Editing an antibody against a Succinimonas DUF2835 protein

The target was a DUF2835 family protein from Succinimonas: MANNILTFSVSLSAEEVLAMYRGDIRRVMVITDNGLRVDINAQHFMNFTTRQGIHGRFRIVLDSNNKLVRMEKIG

The starting binder was an antibody Fv: VH: QVQLQQPGAELVQPGTSVRLSCKASGYTITNYFLHWVKQRPGQGLEWIGEILPLFDYINYNEKFKTKATLTVDKSSSTAYMQLSSLTSEDSAVYYCTRRTMAYNGLDYWGQGTLVTVSA VL: DIQMTQSPASLSASVGETVTITCRASGNIDYYLAWYQQKQGKSPQLLVYNGEDLADGVPSRFSGSESGTQYSLKINSLQPEDFGSYYCQHHLGGRLTFGSGTKLELK

Structure prediction before any mutation:
């Protein structure tokens, strides 16, 4: 019922994103704005890919079991 | 639903080239690796190479680097593999197949094109 | 390069038996292993990805497992539709390699 909302910045180069597509990078560790270290399955970032990589501000919503419900790009 | 459509057969002469097609539907072809796989009659599977159009990335098995050329026409959602300097060794079924986004599985396969290089 | 040794090359079994097919890697491939079924005259179909995860629509009688550098596909209570060829596949470091295959035949 209660969901956690976390925000963070990501900057992944095109080379890093290619490695994600290749399966060489399967998880992305982020440090949230409130200082938490969160490992996120790389697949959740793939919808935000550009030719320059993945860059921006993101919001994730976690359910009560800490499963990712959704990821949104916010800037 | 994801589909990869390949022509069923090609009959070709030795020393020539052939271009095999793989028409994708049900997904955005630019954002996924597409792979090509060779299987000679009665034999196992042999990886030829992969293409990821988003980054203009192509990677070949070294064995096929001079034999195969991979391309994609994004406007028709069609991948191509050209095989050059055909010999009887090239007679096989050729599959196109898609890799899943976040793991190593080849989750959708074309029906394969049987290439027969006549003597 | 990591080498994959698949065994056995062929296997005869009856409906209802349990069989195990193995692939041994020459080094650590960290769950970058998949299993495929290919029925005679058909395209391969994904059974297992990431070592242990069943693909959609695959019956629970199939299971993948890992012990060290050995990867196994187990088929419990074989059904008539399970006969055919099976391949393991590794994909790491820009290389994709299939095992040599196992032909599973009706005894």
């Amino acid at each position: 019922m209660a969901n956690n909302i976390l925000t963070f910045s990501v900057s992944l180069s095109a080379e890093e994103v290619l490695a994600m597509y290749r399966g060489d990078i399967r998880r992305v560790m982020v440090i949230t704005d409130n200082g938490l270290r969160v490992d996120i399955n790389a697949q959740h970032f793939m919808n935000f890919t550009t030719r320059q990589g993945i860059h921006g501000r993101f919001r994730i919503v976690l359910d009560s079991n800490n499963k990712l419900v959704r990821m949104e790009k916010i800037g | 639903q994801v589909q990869l459509q390949q022509p069923g057969a090609e009959l070709v002469q030795p020393g020539t080239s052939v271009r095999l097609s793989c028409k994708a539907s049900g997904y955005t072809i630019t954002n996924y690796f597409l792979h090509w796989v060779k299987q000679r009659p009665g034999q196992g599977l042999e990886w030829i190479g992969e293409i990821l159009p988003l980054f203009d990335y192509i990677n070949y098995n070294e064995k096929f680097k001079t034999k195969a050329t991979l391309t994609v026409d994004k406007s028709s959602s069609t991948a191509y593999m050209q095989l050059s300097s055909l010999t009887s060794e090239d007679s096989a079924v050729y599959y196109c197949t898609r890799r899943t986004m976040a793991y190593n599985g080849l989750d959708y396969w074309g029906q394969g094109t049987l290439v027969t290089v006549s003597a | 390069d990591i080498q994959m040794t698949q065994s056995p090359a062929s296997l005869s079994a009856s409906v209802g038996e349990t069989v195990t097919i193995t692939c041994r890697a020459s080094g650590n491939i960290d769950y970058y292993l998949a299993w495929y079924q290919q029925k005679q005259g058909k395209s391969p179909q994904l059974l297992v990805y990431n070592g242990e995860d069943l693909a959609d629509g695959v019956p629970s009688r199939f299971s993948g497992s890992e012990s060290g550098t050995q990867y196994s596909l187990k088929i419990n209570s074989l059904q008539p539709e399970d006969f055919g060829s099976y391949y393991c596949q590794h994909h790491l470091g820009g290389r994709l390699t299939f095992g040599s295959g196992t032909k599973l035949e009706l005894k």

Heavy-chain and light-chain residues carry the prefixes H: and L:, and target residues carry none. Numbering is sequential along each chain. All structures and binding effects, however plausible, were computed rather than measured.

The site centred on a helical stretch bearing A14, V17, L18, Y21 and R22. H:F33, H:L52, H:L54, H:F55 and H:M101 gathered around the ring of Y21. In the flanking loops, R51 formed a salt bridge with H:D56, while G23 and R26 met L:Y32. Each variant was built on and compared with the reference, the best design up to that point.

Grafting H:N31→Q + H:M101→F onto the starting design improved its predicted grip on the target. In CDR-H1, H:N31 had only grazed Y21, whereas the longer glutamine hydrogen-bonded to T49 and, through its backbone, to Y21. In CDR-H3, phenylalanine kept methionine's contacts with Y21 and M46 and spread onto M20 and Q43. Either the added reach or the broader nonpolar face may have helped. This variant became the reference.

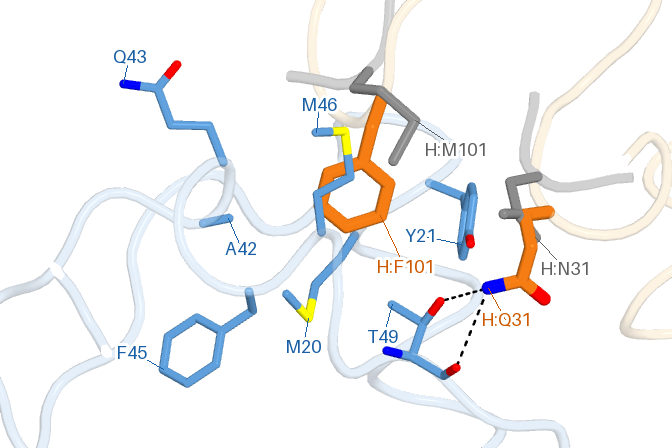
H:M101→F and H:N31→Q are shown near M20, Y21, Q43, M46 and T49, with old side chains gray, new ones orange and target residues blue. Each close-up shows one of several predicted models, with close polar atoms joined by dashes; the discussion ignores those that don't recur across predictions.

Relative to the reference, H:F33→K + H:F55→L + L:Y31→W was predicted to bind far worse. H:F33 had rested on Y21, H:F55 had covered the nonpolar patch around V17, and L:Y31 had hydrogen-bonded to R26. The variant could not be placed reliably, so the cost of putting a charge against Y21 was only one possible explanation.

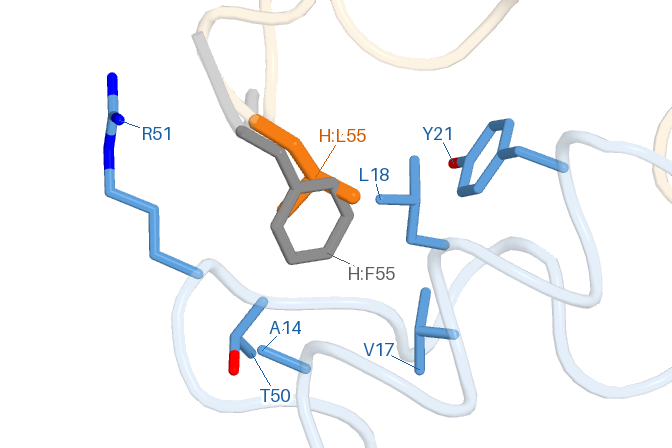
H:F55→L is shown with A14, V17, L18, Y21 and R51.

The binder bearing H:F33→S + H:E50→R + H:L54→N + H:F55→Y greatly underperformed the reference in the prediction. H:E50 had made no lasting contact, but the other replaced residues had all lain against Y21. No dependable structure emerged, though making that ring's surroundings more polar plausibly weakened the packing.

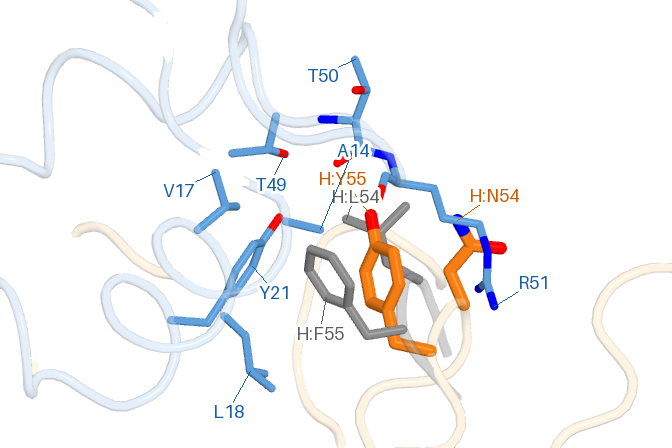
H:F55→Y and H:L54→N are overlaid on the earlier pose near V17, L18, Y21 and R51.

H:Y32→G + H:Y57→F + L:Y32→L appeared highly detrimental to predicted binding. H:Y32 had touched M46, while H:Y57 and L:Y32 had hydrogen-bonded to R22 and the G23 backbone, respectively. None of the new side chains could form such bonds, which may have mattered, but the new geometry was uncertain.

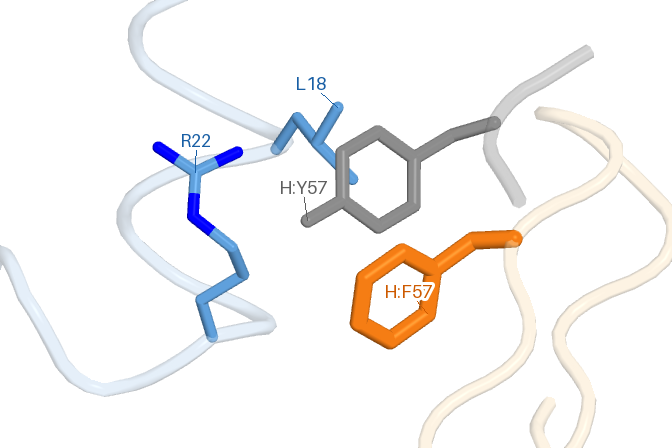
H:Y57→F is shown beside L18 and R22.

As for H:L54→E + H:Y57→H + H:R99→E, the binder ended up with far weaker computed binding. H:E54 stayed against T50 and R51 but gave up leucine's contact with Y21. H:H57 left L18 and merely brushed R22, and H:E99 could not donate arginine's hydrogen bond to the Y21 backbone. L:Y32 also lost its bond to G23. New contacts with the R51 loop apparently did not repay the looser hold on the helix.

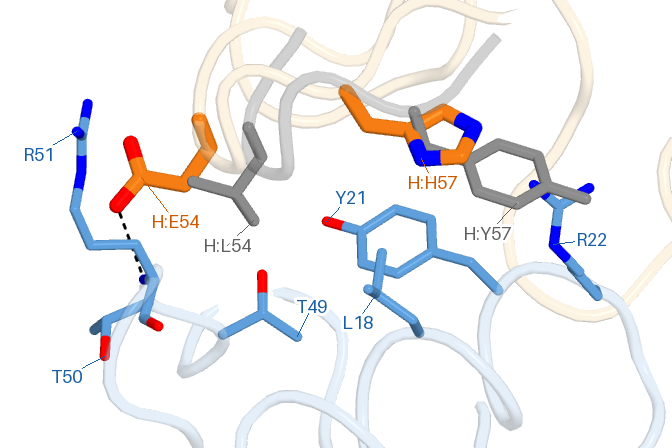
H:L54→E and H:Y57→H are shown with L18, Y21, R22, T50 and R51.

Against the reference, the predicted binding outcome for H:Y32→V + H:F55→D + H:R99→E + L:D30→Y was a large loss. The edits removed side chains that had touched M46, covered the nonpolar patch, bonded to the Y21 backbone and paired with R26, respectively. Aspartate seemed ill suited to V17 and L18, since burying a charge is costly, but there was no trustworthy structure to check.

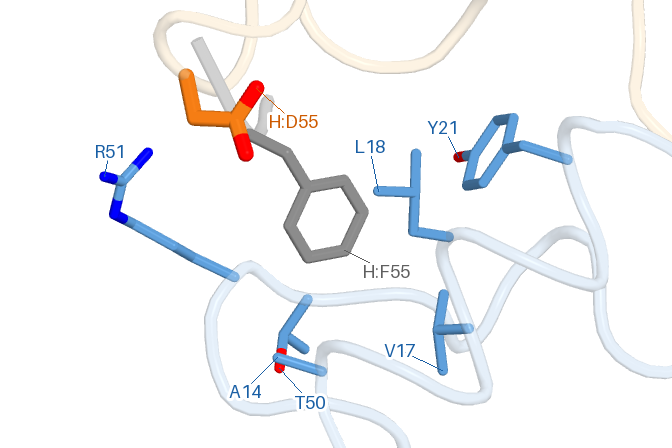
H:F55→D is overlaid on the earlier pose near A14, V17, L18 and Y21.

Grafting H:F55→R + H:Y57→L + H:F101→W + L:Y31→F onto the reference greatly loosened its modelled grip. The binding arrangement was unresolved. Possible causes included a charge on the nonpolar patch, the removal of tyrosines that had bonded to R22 and R26, and a ring too bulky for the space by Y21, Q43 and M46.

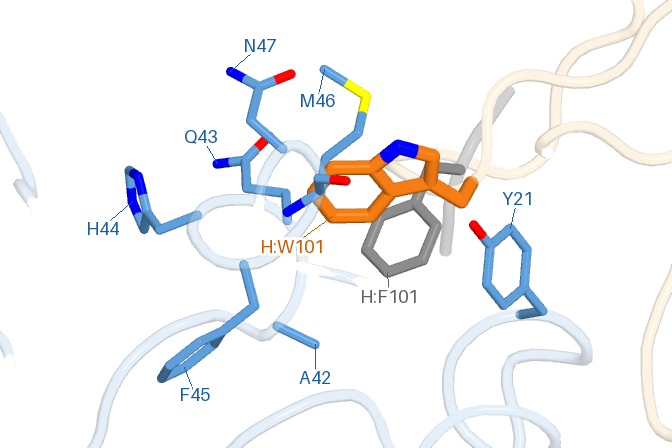
H:F101→W is overlaid on the earlier pose near Y21, Q43 and M46.

Relative to the reference, H:E50→I + H:P53→S + H:D56→F + H:Y103→R was expected to bind far worse. H:E50 and H:P53 had made little contact, whereas H:D56 had paired with R51 and H:Y103 had leaned on Q43. Losing the salt bridge was a reasonable suspect, although the variant's placement was too uncertain to tell.

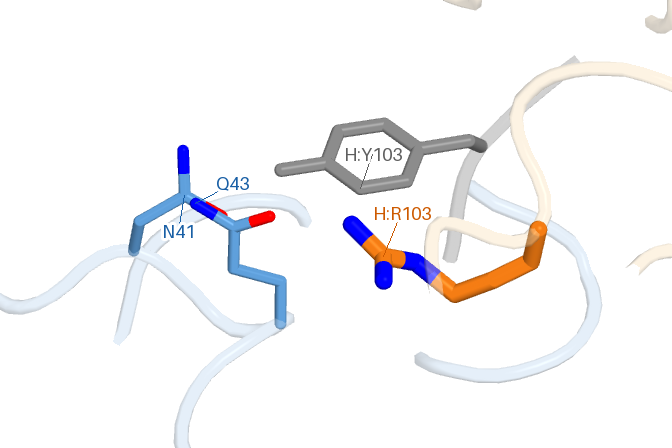
H:Y103→R is overlaid on the earlier pose beside N41 and Q43.

The binder bearing H:L54→V + H:F55→L + H:R99→Y + H:N104→R outperformed the reference in predicted binding, and it shifted on the target. The smaller CDR-H2 residues stayed nonpolar, with H:V54 against Y21 and T49, and H:L55 off Y21 but still over A14, V17 and L18. Where H:R99 had bonded to the Y21 backbone, H:Y99 lay against R22 and bonded to its backbone. H:R104 reached the G23 backbone, which asparagine had not, and pressed against R26 despite their like charges.

Unedited residues changed partners too. H:E50 gained a salt bridge with R22 and H:F33 reached L18, while H:Q31 traded its earlier bonds for a side-chain bond to Y21. Fuller engagement of R22 may have driven the gain, but no edit could be credited alone. All four were carried forward.

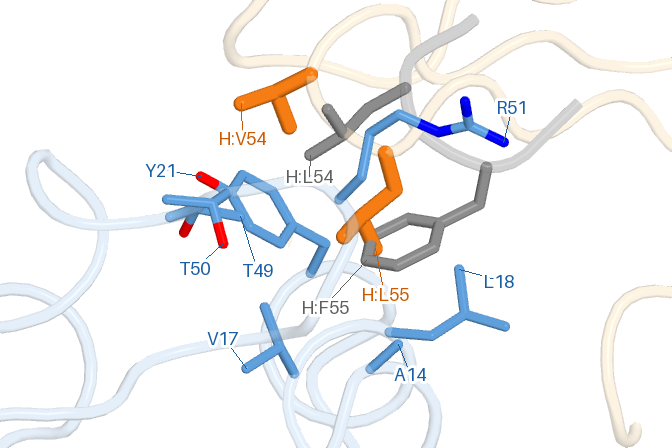
H:F55→L and H:L54→V are shown with A14, V17, L18, Y21, T49 and R51.

L:I29→A + L:D30→G + L:G94→E appeared beneficial to computed binding. L:D30 no longer paired with R26 in the reference, and neither CDR-L1 position held a steady contact before or after. In CDR-L3, L:E94 only skimmed R22, as glycine had. The contacts did not explain the gain. This variant became the reference.

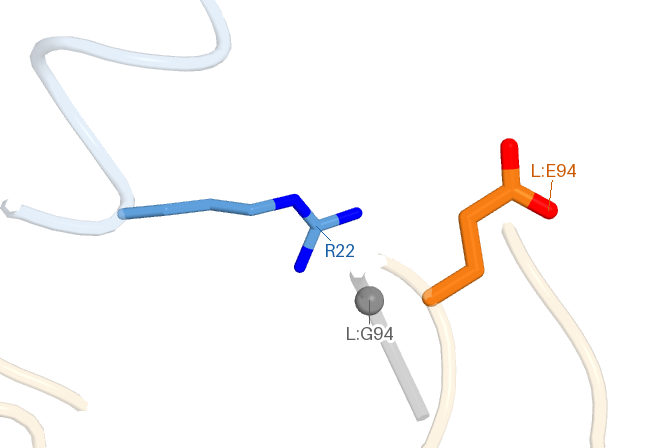
L:G94→E is shown beside R22.

As for H:V54→Q + H:R104→T + L:G93→Y, the binder ended up binding worse in the prediction. Glutamine kept contact with Y21 and added a bond to the T49 backbone. However, the short threonine lost arginine's bond to G23, and L:Y93 lost the backbone bond that glycine had made to R22. These losses probably outweighed the addition.

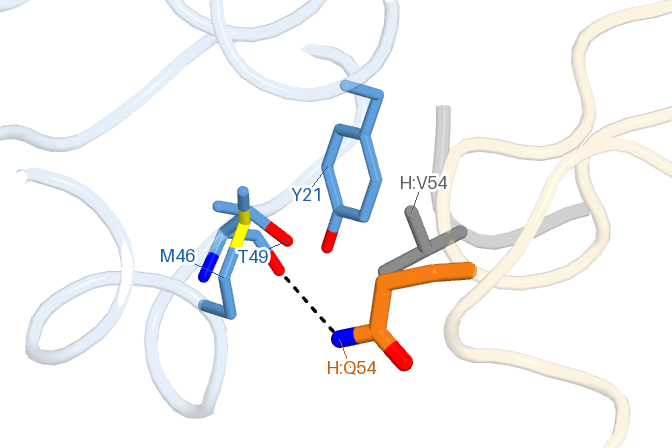
H:V54→Q is shown with Y21, M46 and T49.

Compared with the reference, the modelled binding outcome for H:V54→N + H:D56→Q + H:R104→E was a large loss. No reliable complex was obtained. The edits put a polar group where valine had met Y21, neutralised the partner of R51 and removed the hydrogen-bond donor to G23. Any attraction between the new glutamate and R26 was evidently not enough.

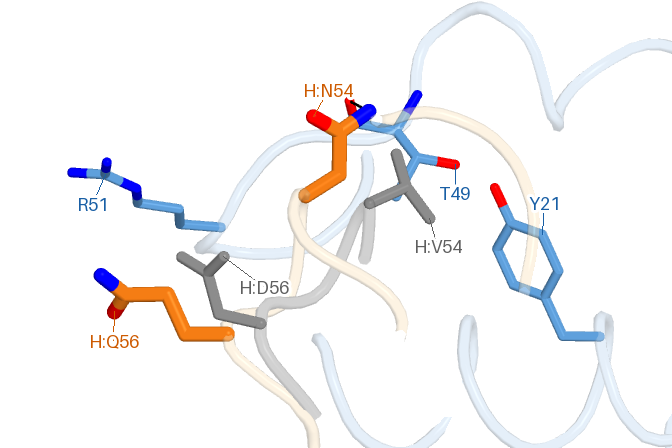
H:V54→N and H:D56→Q are shown with Y21, T49 and R51.

Grafting H:E50→V + H:Y57→W + H:Y99→H + H:R104→K onto the reference loosened its predicted grip. Valine abolished the salt bridge with R22, tryptophan kept L18 but dropped the bond to R22, and histidine made no lasting contact. Lysine bonded to Q43 instead of G23, so keeping the charge did not preserve arginine's role. Dismantling the network around R22 was a likely cost.

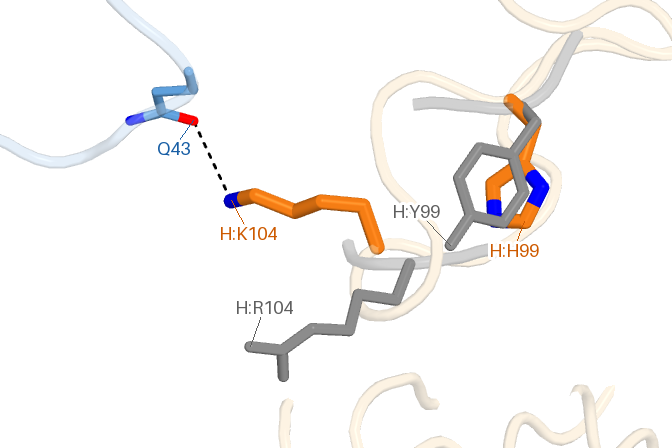
H:R104→K and H:Y99→H are shown with Q43, the old binder overlaid on the new pose.

Relative to the reference, H:F33→M + L:E94→R was predicted to bind worse. The ring of H:F33 had nestled against L18, Y21 and R22, whereas methionine left Y21 and hardly reached the others. L:R94 gained a salt bridge with E15 but brought positive charge close to R22. Lost packing, repulsion or both may have been responsible.

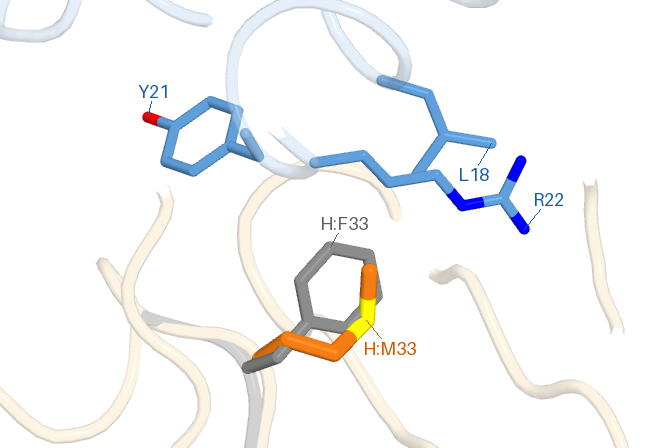
H:F33→M is shown with L18, Y21 and R22.

The binder bearing H:E50→R + H:L52→K + H:D56→R + H:R104→Q fell far short of the reference in computed binding. The acidic partners of R22 and R51 both became positive, as did a leucine that had touched Y21, and the arginine bonded to G23 was removed. Repulsion was a natural inference, although the new contacts could not be established.

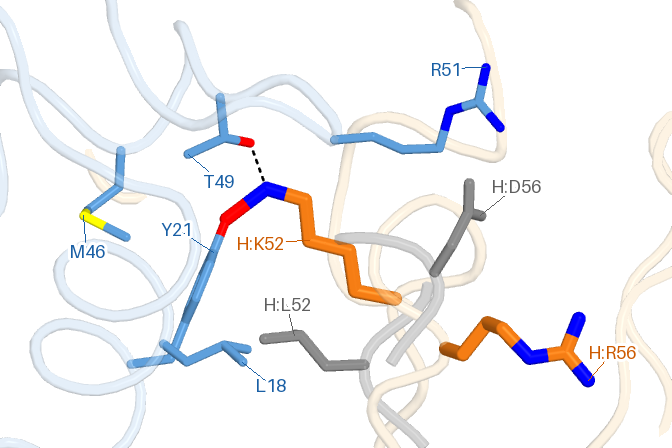
H:L52→K and H:D56→R are shown with L18, Y21, T49 and R51.

H:F33→K + H:F101→L + H:R104→A + L:Y32→H appeared severely detrimental to modelled binding. Lysine bonded to the Y21 backbone but left L18 and R22, and leucine kept Q43 and M46 but left Y21. Alanine lost the bond to G23, and histidine traded a bond to D24 for contact with G23. The salt bridge from H:E50 to R22 also vanished, suggesting that the damage spread beyond the edited positions.

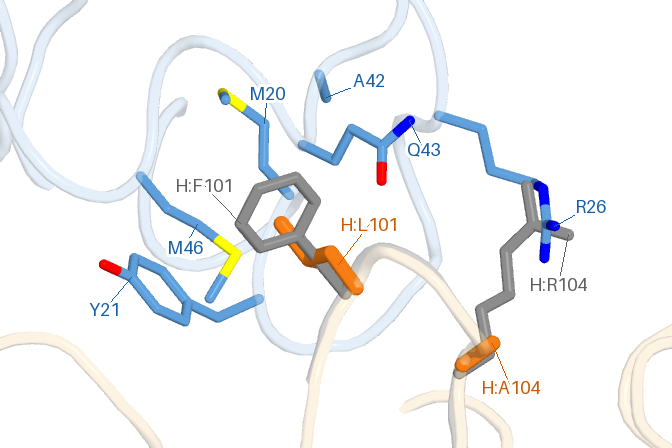
H:F101→L and H:R104→A are shown with Y21, R26, Q43 and M46, the old binder overlaid on the new pose.

As for H:F33→Y + H:E50→R + H:Y57→Q + H:N59→A, the binder ended up with far weaker predicted binding. All the replaced residues had touched R22, H:N59 only faintly. The variant had no well-defined position on the target, but turning the acidic partner of R22 into another arginine plausibly contributed.

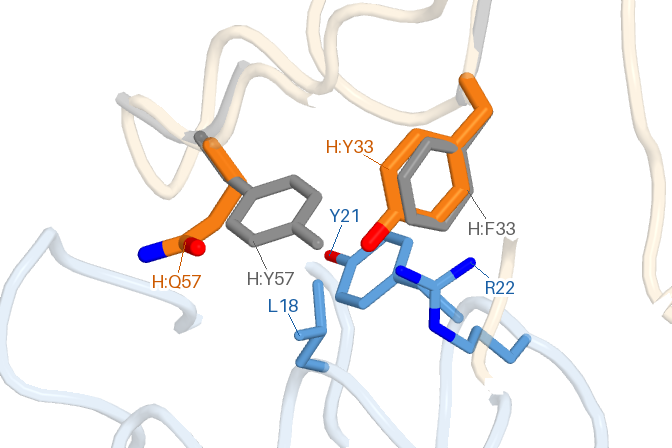
H:F33→Y and H:Y57→Q are overlaid on the earlier pose near L18, Y21 and R22.

The best design overall carried H:N31→Q + H:L54→V + H:F55→L + H:R99→Y + H:M101→F + H:N104→R + L:I29→A + L:D30→G + L:G94→E. It was predicted to bind far better than the start, with a confidently modelled interface. Its sequence was: VH: QVQLQQPGAELVQPGTSVRLSCKASGYTITQYFLHWVKQRPGQGLEWIGEILPVLDYINYNEKFKTKATLTVDKSSSTAYMQLSSLTSEDSAVYYCTRYTFAYRGLDYWGQGTLVTVSA VL: DIQMTQSPASLSASVGETVTITCRASGNAGYYLAWYQQKQGKSPQLLVYNGEDLADGVPSRFSGSESGTQYSLKINSLQPEDFGSYYCQHHLGERLTFGSGTKLELK

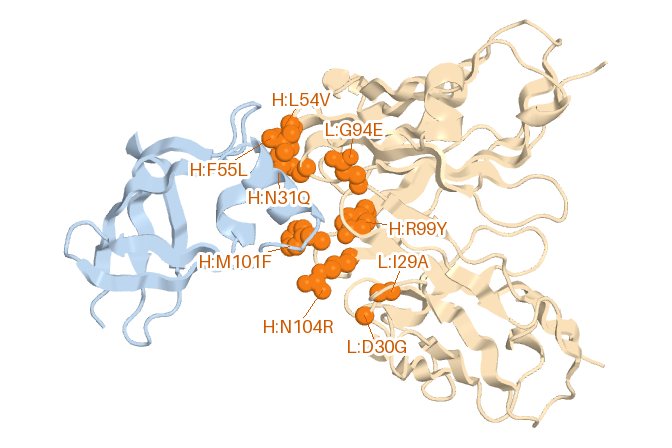
The final complex is shown with the target pale blue, the binder pale orange and side chains that differ from the start as orange spheres.

Because edits always came in groups, the preferences at single positions remained inferences. The predictions favored nonpolar cover over V17, L18, Y21 and M46, supplied by the rings of H:F33 and H:F101 and the aliphatic H:L52, H:V54 and H:L55, with H:Q31 adding a hydrogen bond to Y21. Around that core, they favored acids facing the target's arginines, H:E50 for R22 and H:D56 for R51. R22 also drew hydrogen bonds from H:Y57, H:Y99, L:H91 and the backbone of L:G93, while the long H:R104 and the aromatic L:Y32 held G23 and D24.

The predictions disfavored variants that put charged or polar residues at H:33, H:52, H:54 or H:55, removed or reversed either acid, or replaced H:Y57 or H:R104. Even conservative aromatic swaps at H:33, H:57 and H:101 occurred only in variants expected to bind worse. What they favored overall was a snug nonpolar fit around Y21, bordered by acidic and hydrogen-bonding partners for R22 and R51.